Researcher: The target's only cysteine lies on a strand in the binding site, near a hydrophobic patch formed by helices. The protein is a CesT family type III secretion system chaperone from Shewanella, and the binder is a 63-residue helical minibinder.

Target sequence: MKLAEFKTHKTISNWLEQISQAIGIKLNLREDGHIELACSDKATITIEVSEEHGLVYFYSNLITLPHNSDNREPFYRRALELNAFNFATGGASISLDPRHDNITLTFVEKVTGMNADIFANLLNHFITLTIELIDNKALEPDSNISDKKHVNAFNRHHKII

Starting binder: SKKEKYEKVEKELKAELKEAAKSPEAKEKARKRIDRILEKAEKEGLEVEALEAFYKLRLYLGN

Modelled complex:
């Protein structure tokens, strides 16, 4: 029997159960190691467990790319620009998900060394960043920009956490 | 529209999260107001289960 195969899943399930009891809402990690946390019609945040690597992932769709691939380059450029200061994203990365043609926010960390409070704080930070990026439309190119002023204005008004 | 109704509800819920951060007393008041906001939205025909789960989670995590 390979007892370690379920150690990570059990740990994350226990922390989700603590949260479930505190808020009165059932948060069940599925047997496949996934749970989705929907936020109205704007975002779904996924928690995923990799038992093989002892990792927990948080990820969310920030924007769906235009169907016409010729219109996608400005979105790629914006995503790369936002990634340039990774410390401002708290260790999260902005990536392309080619399976769904989405730009995603992804965070990954080893479960070893975490506790329930650290897990909750990391999740809170990830949710907050996801919502700020979506509400501020950070991934959308400005159709009226012909120079660099818009990038500077964005930097003045926002600090991506 | 349904989208506009959701946006209005979310704006109110976000405001309550911001108030909740001010003190433990404000957090408890925000919890009660969030319940009322969700009850009103449900009576107006919105499906509130995801909103309830998400905003109660954020309140608990201390945003």
């Amino acid at each position: 029997m390979k007892l370690a195969e379920f150690k990570t899943h059990k740990t994350i399930s226990n922390w989700l159960e603590q949260i479930s009891q505190a808020i009165g809402i059932k948060l069940n990690l599925r047997e496949d190691g996934h749970i989705e946390l929907a936020c109205s019609d704007k975002a779904t945040i996924t928690i995923e467990v990799s038992e093989e690597h002892g990792l927990v992932y948080f990820y969310s769709n920030l924007i769906t790319l235009p169907h016409n691939s010729d219109n996608r380059e400005p979105f790629y450029r914006r995503a790369l620009e936002l990634n340039a200061f990774n410390f401002a994203t708290g260790g999260a990365s902005i990536s392309l998900d080619p399976r769904h043609d989405n730009i995603t926010l992804t965070f990954v960390e080893k479960v070893t060394g975490m506790n329930a409070d650290i897990f909750a704080n990391l999740l809170n930070h990830f949710i907050t960043l996801t919502i700020e990026l979506i509400d501020n439309k950070a991934l959308e190119p400005d159709s009226n920009i012909s120079d660099k002023k818009h990038v500077n204005a964005f930097n003045r008004h926002h600090k991506i956490i | 529209s349904k989208k506009e109704k959701y946006e209005k509800v979310e704006k109110e819920l976000k405001a309550e999260l911001k108030e909740a951060a001010k003190s433990p007393e404000a957090k408890e008041k925000a919890r009660k107001r969030i319940d009322r906001i969700l009850e009103k939205a449900e009576k107006e025909g919105l499906e509130v289960e995801a909103l309830e789960a998400f905003y109660k989670l954020r309140l608990y995590l201390g945003n």

Modeller: Every structure and outcome here is computed, not measured. Initially, the binder's third helix lies across the target's Ile19, Ile23, Ile25, Cys39 and Ile127, while its first helix faces the charged Asp41, Lys42 and Asp135. Each round is compared with the incumbent, the best design so far.

Researcher: The binder's Leu13, in helix 1, has no steady target contact. In the model, does Leu13→Thr tighten or loosen the complex?

Modeller: It loosens it greatly, leaving no reliable predicted pose. Contacts don't explain this; threonine, a poorer helix former, may unsettle the binder in this sequence context.

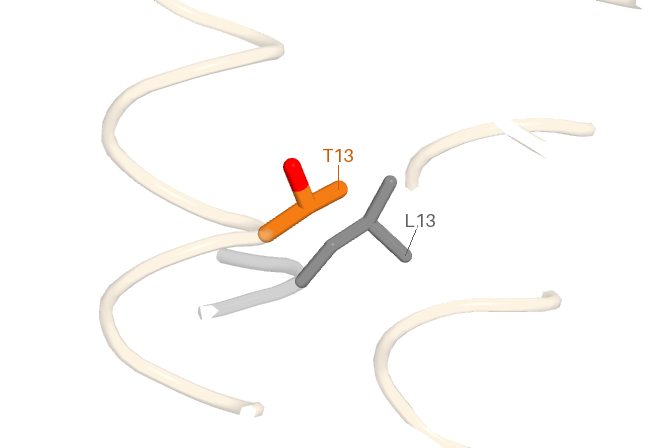
Leu13→Thr, with no target residue close enough to draw; close-ups show old side chains in gray, new ones in orange and target residues in blue. Throughout, dashed lines are the polar contacts of just the one model drawn; some don't hold up in repeat predictions, and the text doesn't count them.

Researcher: The binder's Leu51 rests on the target's Ser40, Leu61 on Ala120, Leu123 and Asn124, and Asn63 makes a backbone hydrogen bond to Asn124. What's the verdict on Leu51→Gly/Leu61→Met/Asn63→Tyr?

Modeller: Strongly unfavorable: much weaker predicted binding, with uncertain placement. Glycine may loosen helix 3 and methionine may fit less snugly, but the effects can't be separated.

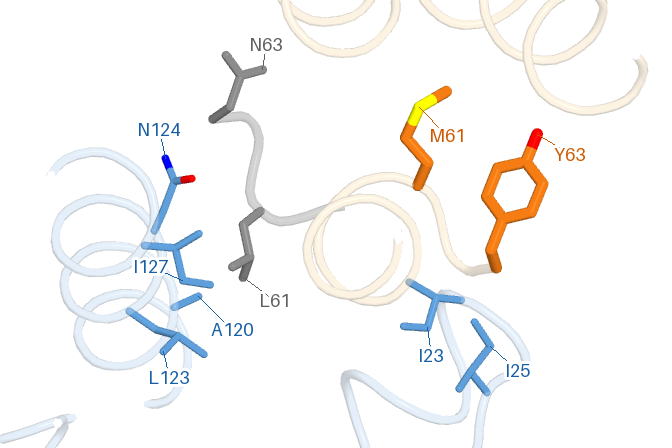
Leu61→Met/Asn63→Tyr laid onto the earlier pose, near the target's Ala120, Leu123 and Asn124.

Researcher: The binder's Glu52 grazes the target's Ile25, and Phe54 sits against Cys39, Ile127 and Ile131. Is Glu52→Leu/Phe54→His/Asn63→Arg expected to keep, gain or lose binding?

Modeller: Likely to keep it, so the incumbent stays. Leu52 still only grazes Ile25, and Arg63 loses the Asn124 bond. His54 gives up the isoleucines but stays against Cys39 and hydrogen-bonds to its backbone. The binder's Arg58 now bonds to Asn124, and its Tyr6 meets Asp41. Gains and losses plausibly cancel.

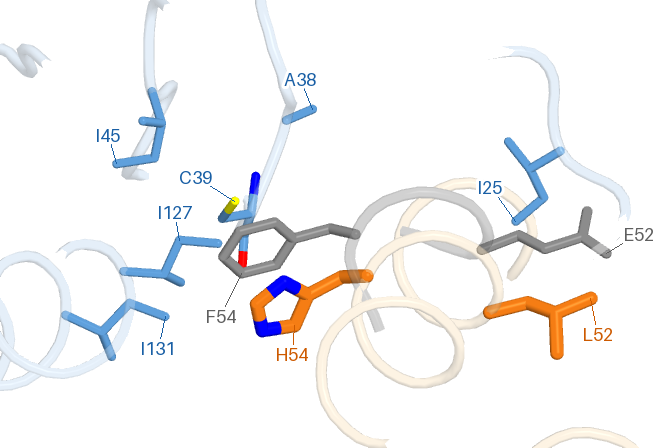
Phe54→His/Glu52→Leu near the target's Ile25, Cys39, Ile127 and Ile131.

Researcher: The binder's Glu10 is near the target's like-charged Asp41, Glu52 brushes Ile25, and Arg58 leans on Ile127. Does Glu10→Asp/Glu52→Leu/Arg58→Met leave binding intact?

Modeller: Yes, and predicted binding improves, so all three carry forward. The shorter Asp10 clears Asp41, Leu52 still brushes Ile25, and Met58 covers Ile127. Tyr6 gains contact with Asp41, while Phe54 loses Ile131. Less repulsion and an uncharged partner for Ile127 could both help.

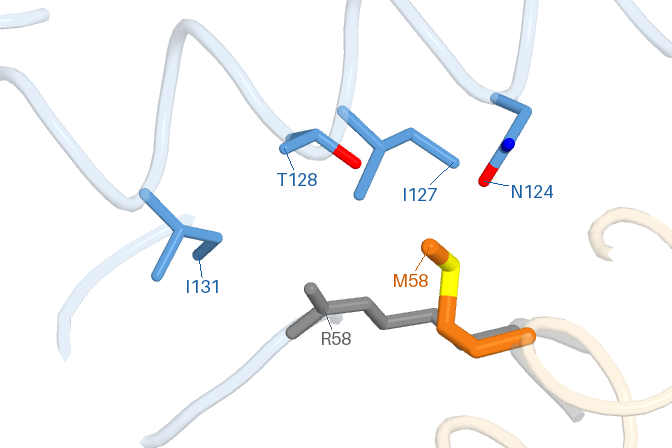
Arg58→Met near the target's Asn124, Ile127, Thr128 and Ile131.

Researcher: The binder's Ala50 just reaches the target's Ala38, Lys56 lies on Ile25, and Leu61 on Ala120, Leu123 and Asn124. What happens to affinity with Ala50→Leu/Lys56→Arg/Leu61→Asn?

Modeller: Predicted affinity falls sharply, and no dependable pose emerges. Polar asparagine seems a poor partner for Ala120 and Leu123, though either companion mutation could contribute.

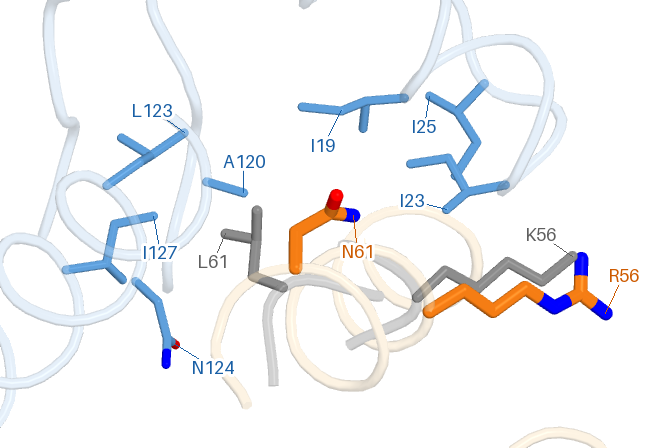
Leu61→Asn/Lys56→Arg laid onto the earlier pose, near the target's Ile25, Ala120, Leu123 and Asn124.

Researcher: The binder's Phe54 contacts the target's Cys39 and Ile127, and Leu57 contacts Ile23. Does Phe54→Leu/Leu57→Ile retain, exceed or fall short of the incumbent's binding?

Modeller: It falls far short in the prediction, with no trustworthy docking. Both remain hydrophobic, so shape may matter: leucine lacks the flat ring, and isoleucine branches next to the helix backbone.

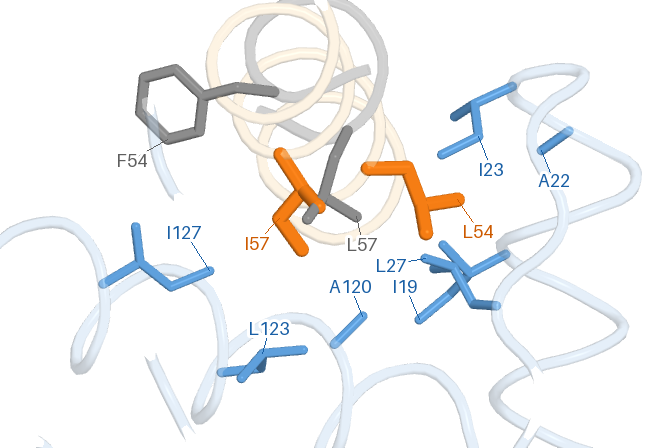
Leu57→Ile/Phe54→Leu near the target's Ile19, Ile23 and Ile127.

Researcher: The binder's Tyr60 covers the target's Ile19, Ala22 and Ile23, while Gly62 skims Asn124. Does Tyr60→Trp/Gly62→Leu tighten or loosen the modelled complex?

Modeller: It loosens it, and the placement becomes uncertain. Both add bulk, which this end of the helix may not accommodate.

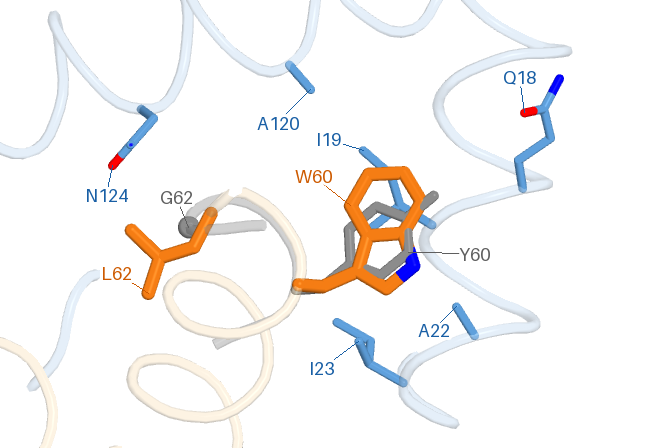
Tyr60→Trp/Gly62→Leu near the target's Ile19, Ala22, Ile23 and Asn124.

Researcher: What's the verdict on Lys56→Tyr/Leu61→Ala, where the binder's lysine meets the target's Ile25 and its leucine meets Ala120, Leu123 and Asn124?

Modeller: Very unfavorable: much weaker predicted binding, without a credible pose. Alanine probably leaves a gap where leucine sat, although tyrosine may share the blame.

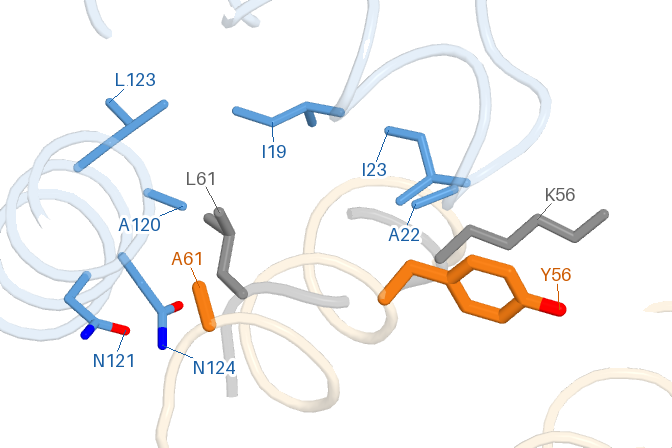
Leu61→Ala/Lys56→Tyr near the target's Ile23, Ala120, Leu123 and Asn124.

Researcher: The binder's Leu52 only brushes the target's Ile25. Is the reversion Leu52→Glu expected to keep, gain or lose binding?

Modeller: Likely to keep it, and the incumbent stands. The pose shifts and Glu52 has no steady contact. This suggests the earlier gain owed more to Asp10 or Met58 than to Leu52.

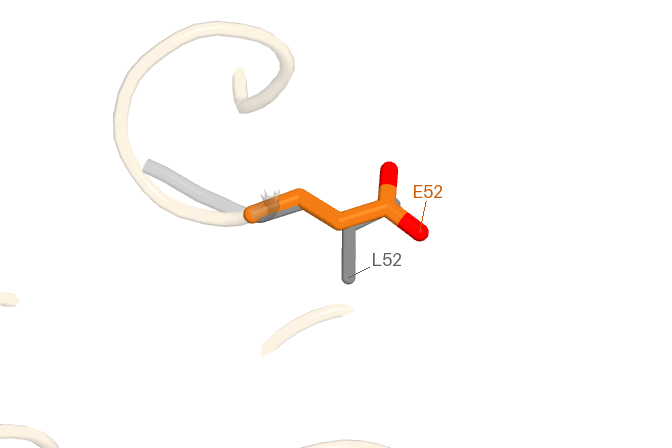
Leu52→Glu, with no target residue close enough to draw.

Researcher: At that same glancing contact, does Leu52→Ile leave binding intact?

Modeller: Yes, predicted binding is essentially untouched, and Leu52 stays. Isoleucine also just skims Ile25, so this position seems too peripheral for shape to matter much.

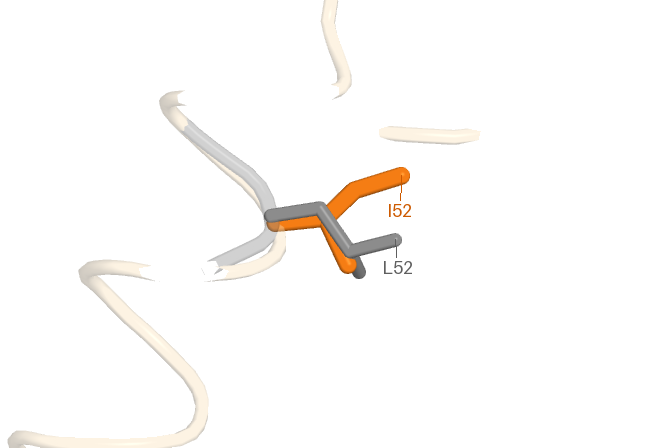
Leu52→Ile, with no target residue near enough to show.

Researcher: The binder's Ala50 scarcely reaches the target's Ala38. What happens to affinity with Ala50→Glu?

Modeller: Predicted affinity rises, making this the incumbent. Glu50 settles against Ala38, and the binder's Tyr6 gains a hydrogen bond to the Asp41 backbone. Like charges also approach: the binder's Asp10 nears Asp41, and its Lys14 nears Lys42. Glutamate's stem probably supplies packing while its charged tip stays in water.

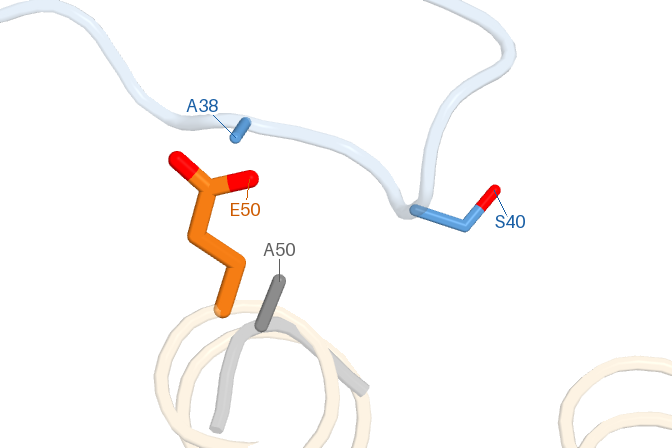
Ala50→Glu beside the target's Ala38 and Ser40.

Researcher: The binder's Tyr6 now rests on and bonds to the target's Asp41, while Leu57 lightly touches Ile19, Ile23, Leu27, Leu37 and Ile127. Does Tyr6→His/Leu57→Ile retain, exceed or fall short of the incumbent's binding?

Modeller: It falls far short, with no reliable modelled pose. Both variants carrying Ile57 fare badly, hinting that this hydrophobic hollow prefers leucine's shape, but histidine may also lose Tyr6's hold on Asp41.

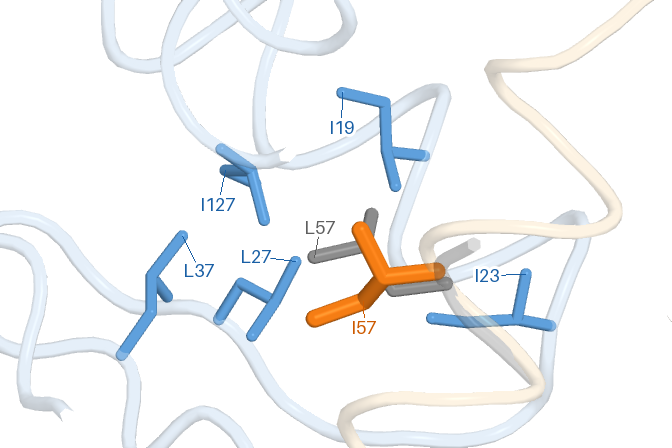
Leu57→Ile among the target's Ile19, Ile23, Leu27, Leu37 and Ile127.

Researcher: In this incumbent, Leu52 lies against the target's Ile25, and Leu61 against Ala120, Leu123 and Asn124. Does Leu52→Lys/Leu61→Arg tighten or loosen the modelled complex?

Modeller: It loosens it severely, leaving the docking unresolved. Position 52 has tolerated a charge before, so I suspect arginine on the largely nonpolar surface under position 61.

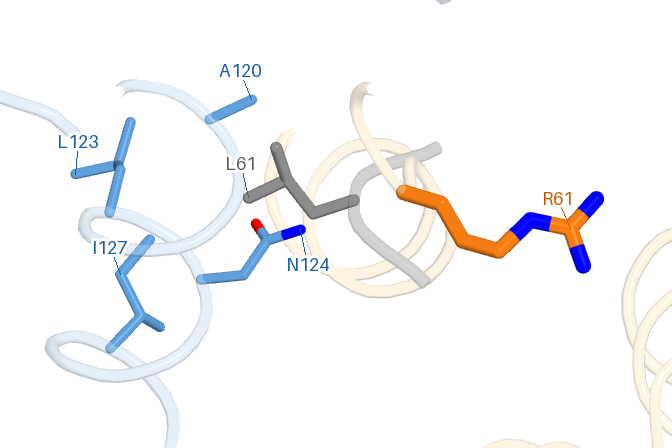
Leu61→Arg near the target's Ala120, Leu123, Asn124 and Ile127.

Researcher: The binder's Asp10 hydrogen-bonds to the target's Ser40 and sits near Asp41. What's the verdict on Asp10→Leu/Leu52→Asp/Leu61→Ala, which also changes those same two leucines?

Modeller: Strongly unfavorable: much weaker predicted binding and no convincing pose. Leucine cannot make the Ser40 bond, and alanine again trims position 61. Every Leu61 replacement has accompanied a large loss, though never in isolation.

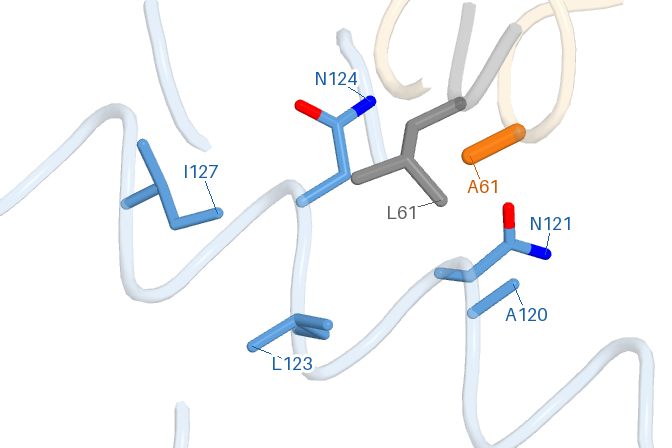
Leu61→Ala near the target's Ala120, Leu123, Asn124 and Ile127.

Researcher: Neither the binder's Lys5, in helix 1, nor its loop residue Glu47 steadily touches the target. Is Lys5→Glu/Glu47→Asp expected to keep, gain or lose binding?

Modeller: Likely to gain binding, so both carry forward. Neither new residue makes a steady contact, and the only addition is the binder's Glu7 approaching the like-charged Asp41. The contacts don't explain the gain.

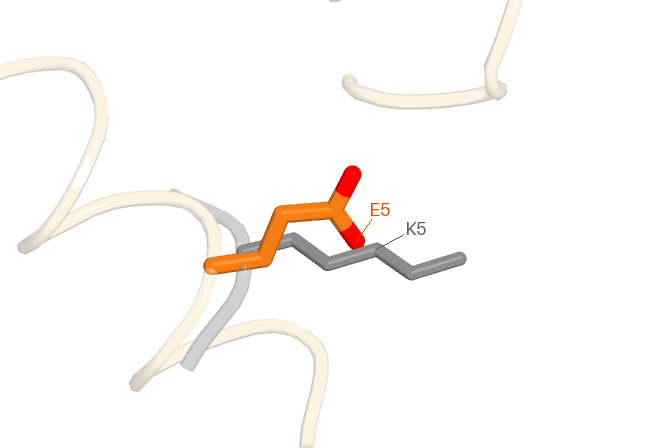
Lys5→Glu, with no target residue close enough to draw.

Researcher: The binder's Asp10 still bonds to the target's Ser40 beside Asp41, while Leu13 and helix 2's Ile37 have no steady target contact. Does Asp10→Arg/Leu13→Thr/Ile37→Leu leave binding intact?

Modeller: No, it badly impairs predicted binding. Arg10 forms a salt bridge with Asp135, while Thr13 and Leu37 stay off the interface. The binder's Phe54 gains Ile131 and Lys56 engages Ile23, but Glu50 leaves Ala38 and Leu51 leaves Ser40. Altered packing within the binder may pull helix 3 from the strand.

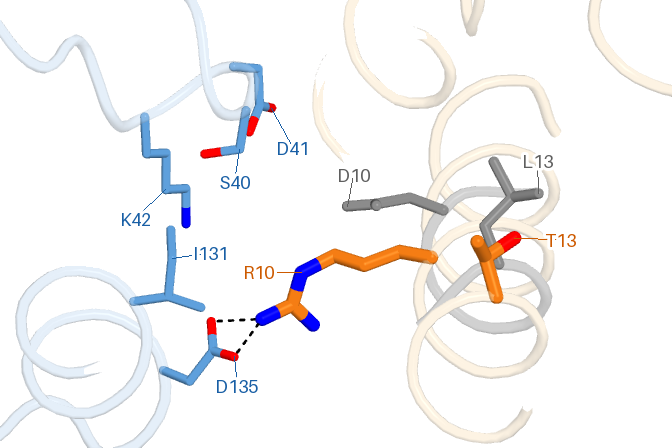
Asp10→Arg/Leu13→Thr near the target's Ser40, Asp41, Lys42 and Asp135.

Researcher: From the same incumbent, where Leu52 grazes the target's Ile25, what happens to affinity with Asp10→Arg/Leu13→Thr/Leu52→Glu?

Modeller: Predicted affinity rises, and all three carry forward. Arg10 lies along Ser40 and Lys42, despite the latter's like charge, and bridges to Asp135. Thr13 and Glu52 make no steady contact. The binder's Glu7 pairs with Lys42, and Lys14 moves from Lys42 onto Ile131. Leu51 leaves Ser40, but Glu50 keeps Ala38.

Better charge pairing is a plausible cause. The previous variant also had Arg10 and Thr13, so the contrast lies in keeping Ile37, adding Glu52, or both. Thr13's effect apparently depends on context.

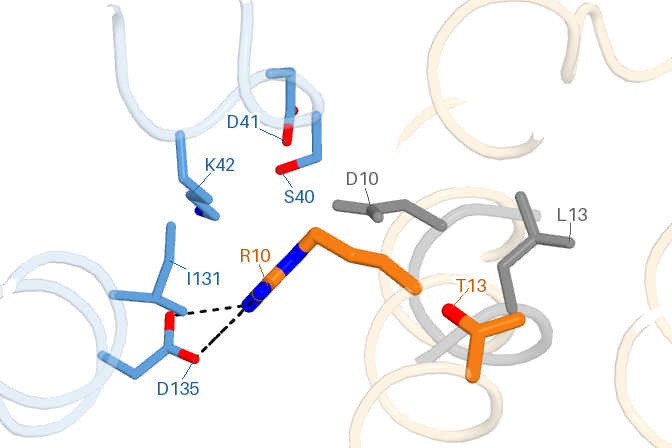
Asp10→Arg/Leu13→Thr beside the target's Ser40, Lys42, Ile131 and Asp135.

Researcher: The binder's Glu19 has no steady target contact, Glu50 rests on the target's Ala38, and Leu51 just brushes Ser40. Does Glu19→Lys/Glu50→Leu/Leu51→Val retain, exceed or fall short of the incumbent's binding?

Modeller: It falls far short in the prediction and docks differently. Leu50 lands on the target's Asp117, while Lys19 and Val51 make no steady contact. Both Leu50 variants fare badly, so size alone may not suffice there, though each has other mutations.

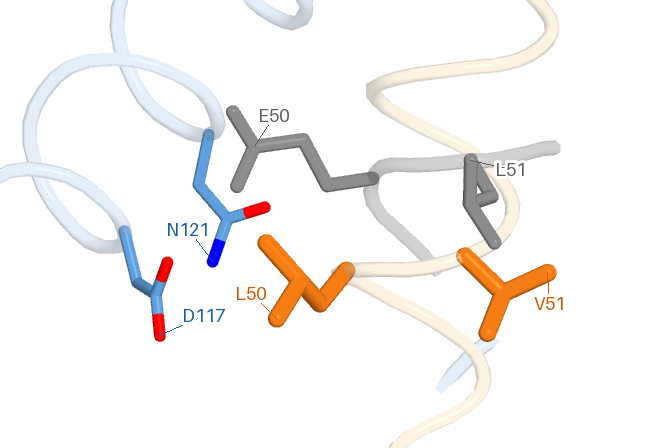
Glu50→Leu/Leu51→Val, with the old binder laid onto the new pose, near the target's Asp117 and Asn121.

Researcher: Which design is best overall?

Modeller: The incumbent, which differs from the start by Lys5→Glu/Glu10→Arg/Leu13→Thr/Glu47→Asp/Ala50→Glu/Arg58→Met. Its predicted binding is far better, and its modelled interface is confident.

Final binder: SKKEEYEKVRKETKAELKEAAKSPEAKEKARKRIDRILEKAEKEGLDVEELEAFYKLMLYLGN

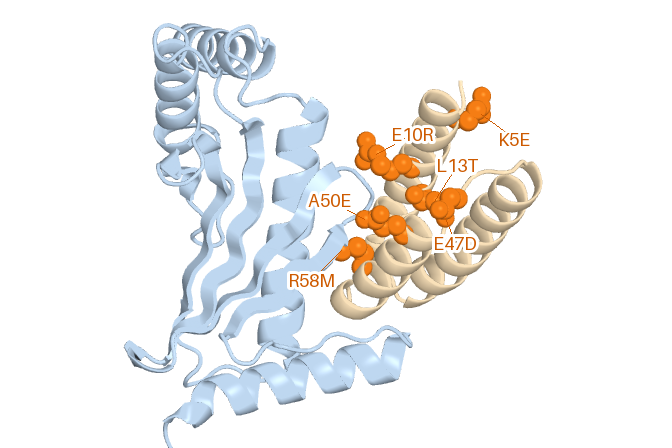
The whole final complex, with the target pale blue, the binder pale orange and side chains that differ from the start as orange spheres.

Researcher: What does this target want from a binder?

Modeller: The predictions favor a closely fitted hydrophobic face on helix 3. The binder's Ala53 meets the target's Ile25, Leu57 meets Ile23, and Met58 meets Ile127. Tyr60 covers Ile19, Ala22 and Ile23, and Leu61 sits on Ala120, Leu123 and Asn124. Position 54 seems to suit a ring against Cys39, either phenylalanine or histidine. Position 50 favors glutamate against Ala38, while position 52 is permissive.

On helix 1, they favor Tyr6 against the target's Asp41 and complementary charges: Glu7 for Lys42, Arg10 for Asp135, and Lys14 for Glu132 and Asp135.

They argue against replacing Leu61, putting isoleucine at 57 or leucine at 50, and adding bulk at 60 and 62, although that evidence comes from combined mutations. Positions away from the target also need care, since changes there can shift predicted binding either way.